# A nanobody against a transcription-repair-coupling factor domain

The target is a transcription-repair-coupling factor C-terminal domain-containing protein from Gammaproteobacteria, possibly just one domain of it. The site spans a helical patch, a strand and neighbouring loops.

Target sequence: MPDVHTRLIMYKRIANAPSLQALDDIQVEMIDRFGLLPEQAEALIKTTELKLKATPLKIRKINFGAQGGYILFDEQGTIEPLKIVNLIQMQPSHYKLDGQNKLQLLLELPSFSERCQALETLLAQLSR

Starting nanobody: QVQLVESGGGLVQAGGTLKLSCAASGSIASMLSLAWYRQAPGKQRELVASIDYDGSTNYADSVKGRFTISKDNAENTLYLRMNSLKPEDTAVYYCKAFEFKYSKLNDYWGQGTQVTVSS

Computed backbone of the complex, before any changes:
Amino acid sequence: MPDVHTRLIMYKRIANAPSLQALDDIQVEMIDRFGLLPEQAEALIKTTELKLKATPLKIRKINFGAQGGYILFDEQGTIEPLKIVNLIQMQPSHYKLDGQNKLQLLLELPSFSERCQALETLLAQLSR
Amino acid sequence: QVQLVESGGGLVQAGGTLKLSCAASGSIASMLSLAWYRQAPGKQRELVASIDYDGSTNYADSVKGRFTISKDNAENTLYLRMNSLKPEDTAVYYCKAFEFKYSKLNDYWGQGTQVTVSS
Repeated sequence: MPDVHTRLIMYKRIANAPSLQALDDIQVEMIDRFGLLPEQAEALIKTTELKLKATPLKIRKINFGAQGGYILFDEQGTIEPLKIVNLIQMQPSHYKLDGQNKLQLLLELPSFSERCQALETLLAQLSR
Repeated sequence: QVQLVESGGGLVQAGGTLKLSCAASGSIASMLSLAWYRQAPGKQRELVASIDYDGSTNYADSVKGRFTISKDNAENTLYLRMNSLKPEDTAVYYCKAFEFKYSKLNDYWGQGTQVTVSS
């Protein structure tokens, strides 16, 4: 394991990665230098990847927990509202409109992996 | 605020036809999507059919080929023509509209109309 200073620098680089390509380059560099990544670094990489995928969709905030969560959209942008409507219409037991810019997820997602998979699937559907 | 009022429900024999109407208190031409849902006793509410602002339609598999969704923007009315009705189609049918206006997404529901299909 690298020293504390080196780990903090690398974690800061991950969290502030400006693009998916930059994040991939950082991940490759860390594996080349240090071997297997700690669980915390892998989680931060995944979280940052999802954040970068959400940014073009004008998503202001994502809040997921074991009992589900919500996505808050920016009022301005190029979001396609019909895709949100279609998602809600096709799966009304999973998604609910709560207020004008908030999409609630009504799923129990107890693990980090389940929450990430659900979010990644949702972001892919909104990106099509 | 838009109010939606369903009508045209009733009792019909299997194999019969009904046409449901949903009258809106405001313009439906600007609605992003309009839809019919149904809820049978003891079951969750389900999408039956939808029609988007560009005229694209979607149907539940159980009603494809039998039901037709349409709208009349001049009359601010959404329709559901139901042919070849089956006892399994017995439910309360609800009209729903999605409005995207002033960068905000709103939805509106009707109070429903009962459809009962006898064997």

All structures and changes in binding here come from computation, not experiment. Numbering runs sequentially along each chain, without an antibody scheme. Each step mutates the best nanobody so far, called the reference, and is compared with it.

## The binding loops at the helical patch

What does p.Tyr53Phe do in CDR2? It is predicted to weaken binding. The tyrosine only grazes target Leu82, and without its hydroxyl no reliable complex emerges. So faint a contact does not explain the loss.

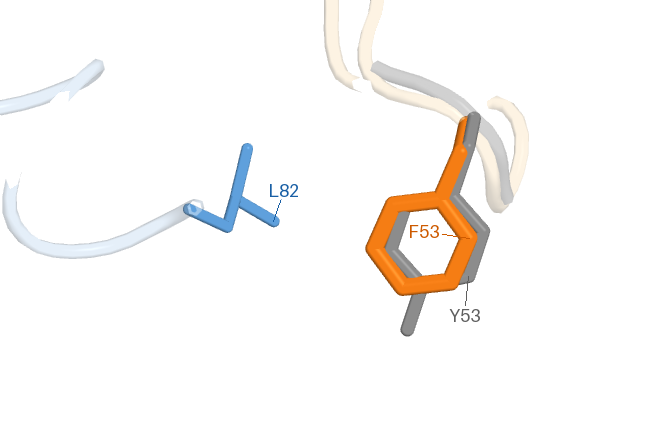
p.Tyr53Phe is overlaid on the earlier pose near target Leu82, with the old side chain gray, the new one orange and the target blue. The close-ups each come from a single predicted structure, whose polar contacts are dashed; the text goes by what most predictions agree on, which may be fewer bonds.

How does p.Ser33Glu + p.Lys104Ile fare? The pair is predicted to impair binding, and its placement is uncertain. In CDR1, Ser33 hydrogen-bonds to target Gln89, while Lys104 in CDR3 rests against target Gln100. Either polar partnership may suffer.

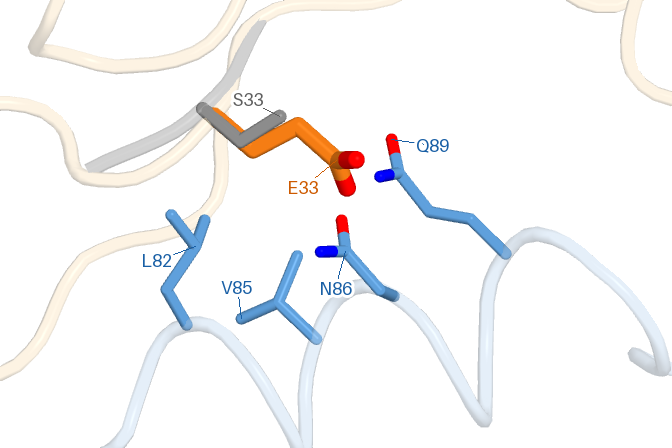
p.Ser33Glu is overlaid on the earlier pose beside target Leu82, Val85, Asn86 and Gln89.

## CDR3 and its CDR1 neighbours

What comes of p.Ser103Gln? It is predicted to strengthen binding and gives a new reference. Serine's hydrogen bond to the backbone of target Glu75 is replaced by packing on target Gln76 and Gly77 and a backbone hydrogen bond to target Asn101. Glutamine may settle CDR3 better against these loops.

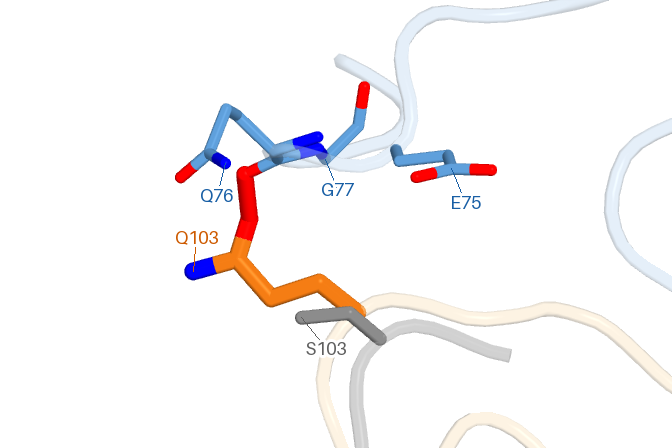
p.Ser103Gln is shown with target Glu75, Gln76 and Gly77.

What about p.Leu32Phe + p.Ser33Gly + p.Phe100Tyr + p.Leu105Phe? Together they are predicted to weaken binding greatly. In the reference, Leu32 and Phe100 meet target Pro81, and Leu105 lies against target Ile84, Val85 and Leu97. No convincing complex remains. Bulkier rings may crowd these surfaces, and glycine lacks Ser33's hydroxyl, but the effects cannot be separated.

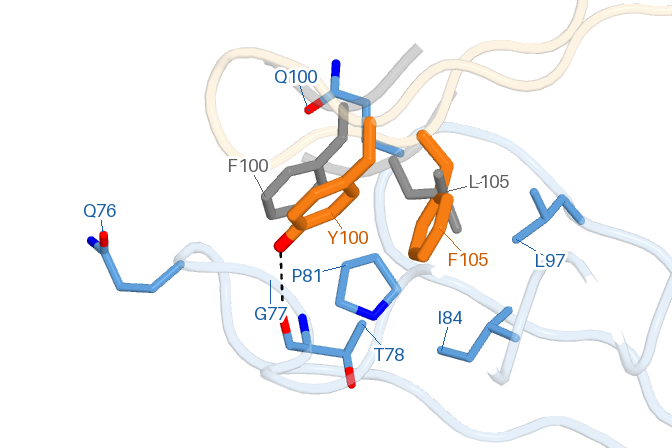
p.Leu105Phe and p.Phe100Tyr appear among target residues including Pro81, Ile84 and Leu97.

Does p.Gln103Thr + p.Lys104Thr matter? Predicted binding is about unchanged, so the reference stays. Thr103 recovers the bond to the backbone of target Glu75. Thr104 still touches target Gln100, but binder positions 104 and 106 lose their hydrogen bonds to it. Gains and losses may cancel.

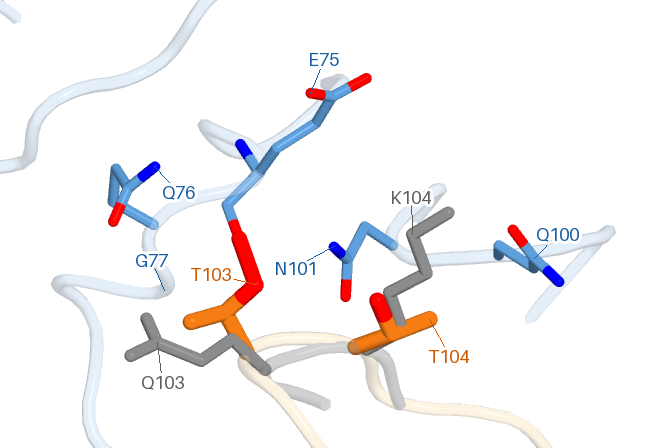
p.Gln103Thr + p.Lys104Thr is shown with target Glu75, Gln76, Gly77, Gln100 and Asn101.

Where does p.Leu32Trp + p.Ala35Leu + p.Phe100Trp + p.Gln103Tyr lead? The set is predicted to impair binding severely. It enlarges side chains facing target Pro81, Gln89 and Gln76, and no dependable binding arrangement is found. Crowding is plausible, though no single mutation can be blamed.

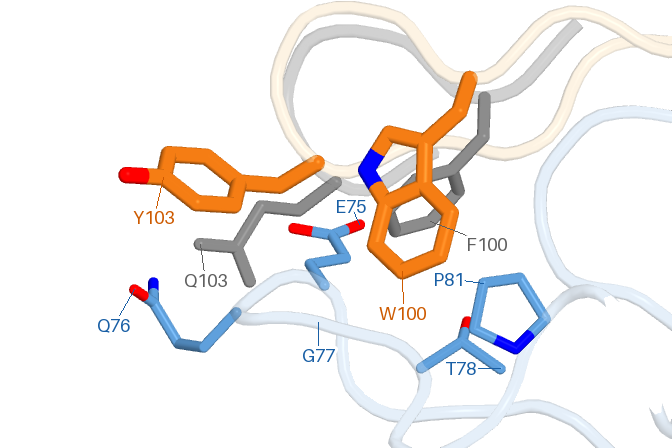
p.Gln103Tyr and p.Phe100Trp are overlaid on the earlier pose near target Glu75, Gln76, Gly77 and Pro81.

And p.Phe100Trp alone? This is predicted to improve binding and joins the reference. Tryptophan keeps phenylalanine's contact with target Pro81 and extends to target Gly77, while binder Leu105 gains target Phe73. The broader ring probably covers more of this surface. A useful mutation can thus hide within an unfavorable set.

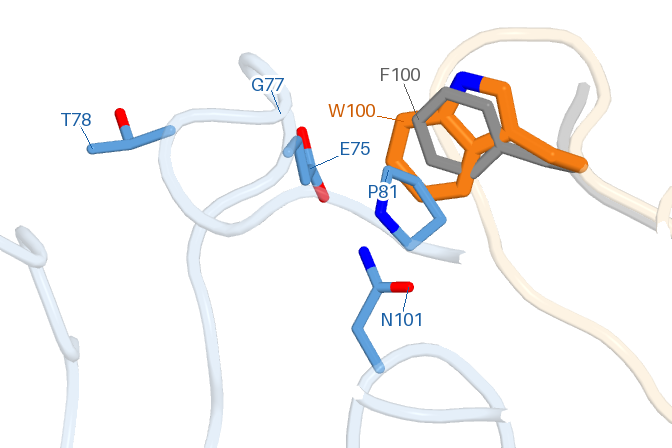
p.Phe100Trp is shown near target Glu75, Gly77 and Pro81.

What follows from p.Leu32Ile + p.Gln103Gly + p.Lys104Arg + p.Asp107Glu? The combination is predicted to strengthen binding, and all four are carried forward. Ile32 adds target Val85 to its Pro81 contact, whereas Gly103 only skims the target loops. Arg104 and Glu107 preserve both their charges and their target partners, Gln100 and Leu97.

Elsewhere, binder Tyr37 gains a hydrogen bond to target Gln89, and binder Leu47 and Asn58 reach target Met90, although binder Phe98 leaves target Ile88. The nanobody may seat better overall, with the credit undivided among the mutations.

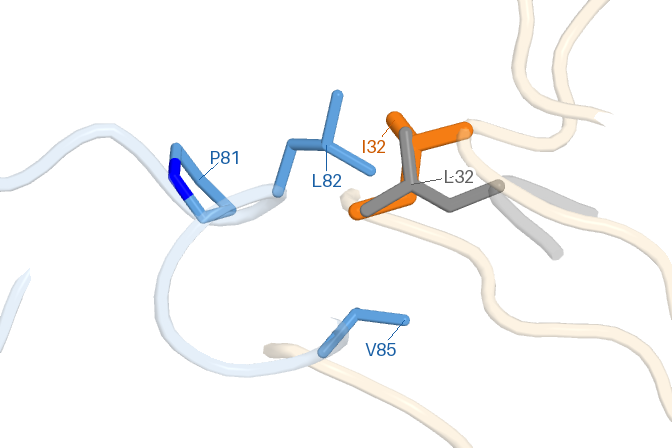
p.Leu32Ile is shown with target Pro81, Leu82 and Val85.

## The hydrophobic centre and its border

How does the interface respond to p.Asp52Met + p.Phe98Tyr? These mutations are predicted to weaken binding. Met52 in CDR2 spreads from target Leu82 to Val85 and Asn86, and Tyr98 in CDR3 adds target Ile88. However, binder Tyr37 loses its bond to target Gln89, and binder Trp100 and Leu105 leave target Phe73. The new packing seems not to repay those losses.

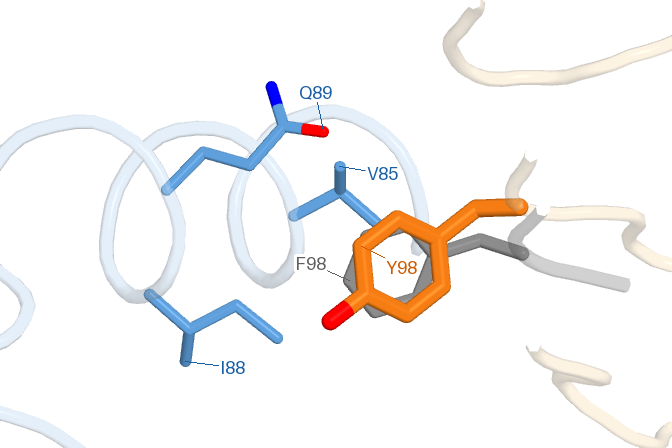
p.Phe98Tyr is shown with target Val85, Ile88 and Gln89.

What happens with p.Leu105Gly? It is predicted to impair binding sharply. Leucine nestles among target Phe73, Ile84, Val85 and Leu97, and with glycine the nanobody finds no convincing position. Removing the side chain probably empties a hydrophobic pocket that anchors CDR3.

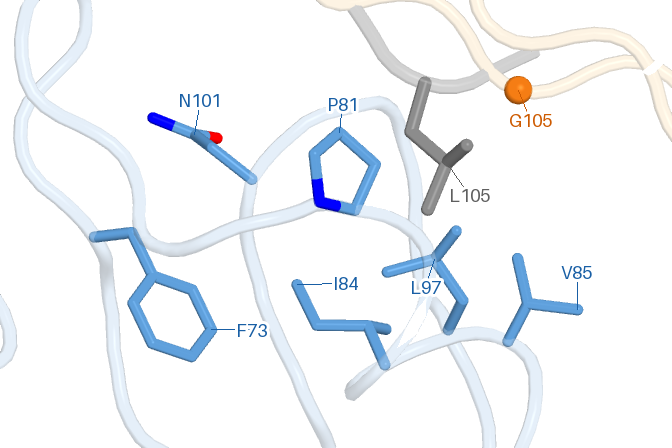
p.Leu105Gly appears among target residues including Phe73, Ile84, Val85 and Leu97.

What is the effect of p.Ala35Phe? The mutation is predicted to weaken binding substantially. Alanine hardly reaches target Gln89. Phenylalanine presses against it, and binder Lys96 gains a hydrogen bond there, but binder Leu47 loses target Gln89 and Met90, and binder Asn58 loses Met90 too. The ring may wedge the framework away from the helix.

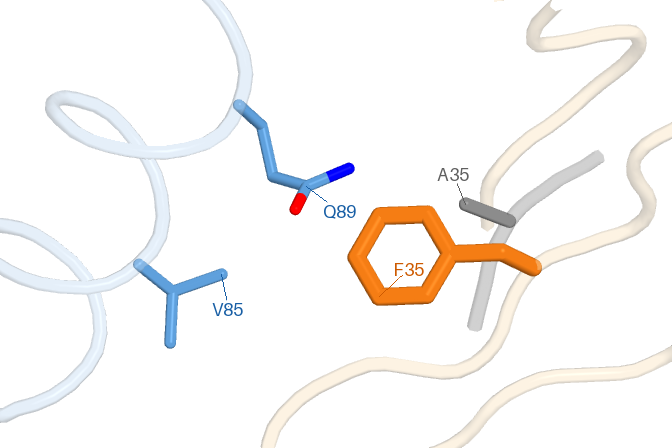
p.Ala35Phe is shown with target Val85 and Gln89.

What does p.Trp100Thr bring? This change is predicted to impair binding considerably. Tryptophan spans target Phe73 and Pro81 in the reference, while threonine reaches only Pro81. Together with tryptophan's advantage over phenylalanine, this suggests that broad ring surface matters here.

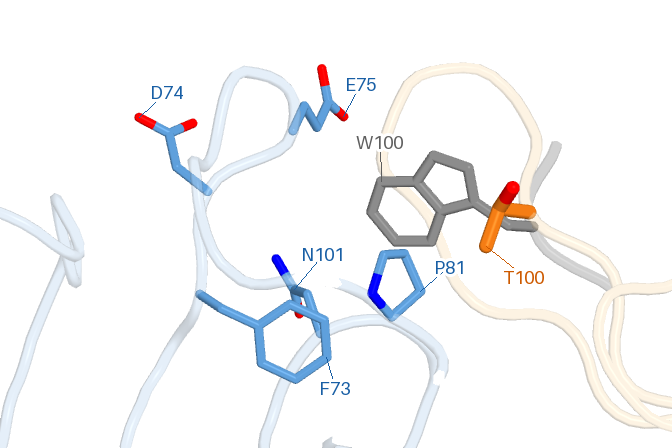
p.Trp100Thr appears near target Phe73, Glu75 and Pro81.

How does p.Ser33Arg compare? It is predicted to weaken binding. Arginine retains serine's hydrogen bond to target Gln89, adds one to target Asn86 and lies along target Leu82 and Val85, while binder Asn58 loses target Met90. The richer contacts do not explain the result, though partly burying a charge could be costly.

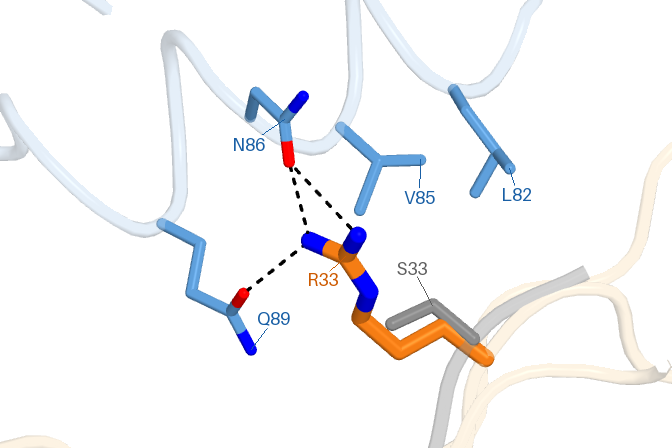
p.Ser33Arg is shown with target Leu82, Val85, Asn86 and Gln89.

What about p.Ala35Val + p.Leu105Ile? The pair is predicted to impair binding markedly, leaving no trustworthy complex. Valine adds bulk near target Gln89, and isoleucine changes the shape offered to the pocket around target Ile84. Both branch close to the backbone, and either could fit poorly despite being hydrophobic.

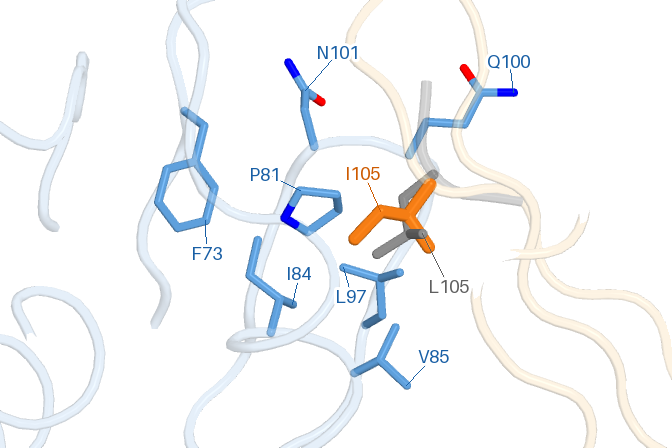
p.Leu105Ile appears among target residues including Phe73, Ile84, Val85 and Leu97.

## CDR2 and CDR3 along the helix

What results from p.Ser50Thr + p.Tyr53Asp? It is predicted to improve binding and becomes the reference. Ser50 brushes target Gln89 and Met90, and Thr50 just Gln89. Asp53 gives up tyrosine's packing on target Leu82 and has no lasting partner, while binder Trp100 regains target Gly77. These contacts leave the gain largely unexplained, and neither mutation is tested alone.

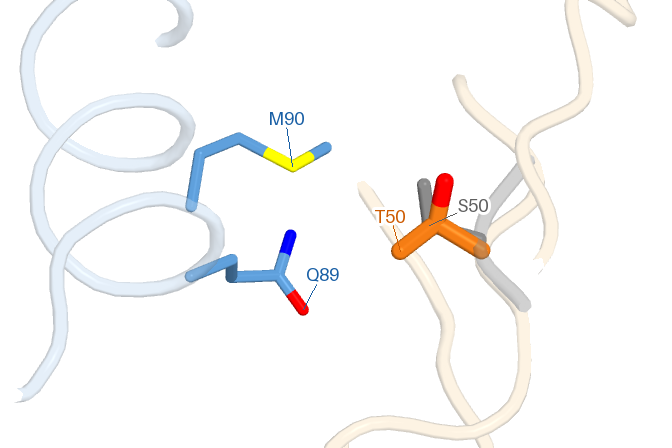
p.Ser50Thr is shown with target Gln89 and Met90.

How does p.Thr50Asp + p.Leu105Arg turn out? The pair is predicted to weaken binding drastically, with no credible arrangement left. Aspartate puts a charge near target Gln89, and arginine puts one where leucine meets target Phe73, Ile84, Val85 and Leu97. That nonpolar pocket probably resists charge, although Asp50 may contribute.

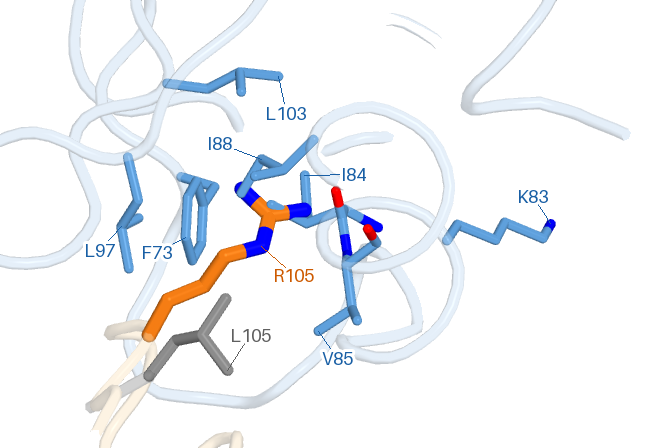
p.Leu105Arg is overlaid on the earlier pose near target Phe73, Ile84, Val85, Ile88 and Leu97.

What does p.Phe98Tyr do by itself? It is predicted to impair binding. The ring keeps target Val85 and Gln89 but leaves Ile88. Binder Leu105 and Asn106 gain hydrogen bonds to target Gln100, yet binder Trp100 loses target Glu75 and Gly77, and binder Gly103 loses its bond to target Asn101. Both Tyr98 variants cost Trp100 some packing, suggesting that the hydroxyl shifts CDR3.

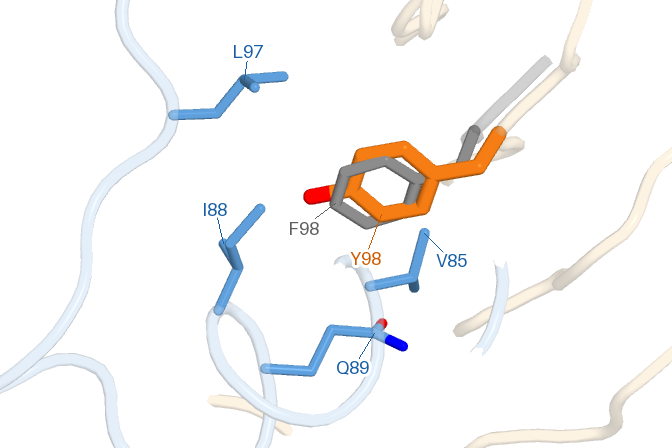
p.Phe98Tyr is shown with target Val85, Ile88, Gln89 and Leu97.

## The whole interface

The best design is the reference established by p.Ser50Thr + p.Tyr53Asp. Relative to the start, it carries p.Leu32Ile + p.Ser50Thr + p.Tyr53Asp + p.Phe100Trp + p.Ser103Gly + p.Lys104Arg + p.Asp107Glu. It is predicted to bind far more strongly, with a confidently modelled interface.

Final nanobody: QVQLVESGGGLVQAGGTLKLSCAASGSIASMISLAWYRQAPGKQRELVATIDDDGSTNYADSVKGRFTISKDNAENTLYLRMNSLKPEDTAVYYCKAFEWKYGRLNEYWGQGTQVTVSS

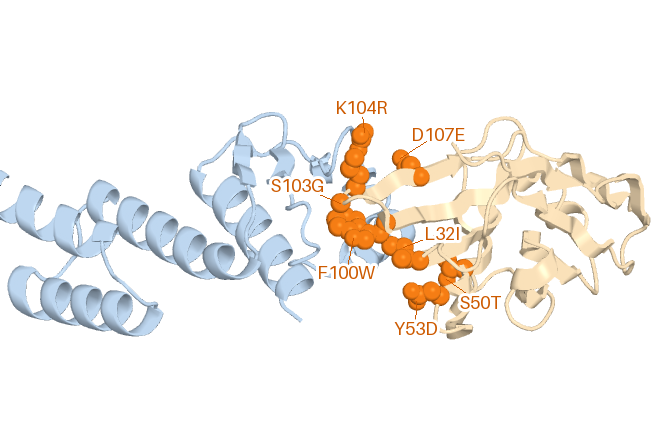
The final complex shows the target in pale blue, the binder in pale orange and side chains that differ from the start as orange spheres.

The predictions favor a hydrophobic CDR3 core: Leu105 in the pocket of target Phe73, Ile84, Val85 and Leu97, a broad Trp100 across target Phe73, Gly77 and Pro81, and Phe98, without a hydroxyl, on target Val85, Ile88 and Gln89.

Around target Gln89, they favor a small Ala35 and hydrogen bonds from Ser33 and Tyr37, with Leu47 and Asn58 resting on target Met90. Binder positions 103 and 104 appear more tolerant, while Ile32, Thr50 and Asp53 have support only in combinations.

The predictions discourage stripping the side chain from binder position 105, shrinking 100, adding bulk at 35 or putting a long charged residue at 33. Extra contacts seem to offer little when they disturb the packing already in place.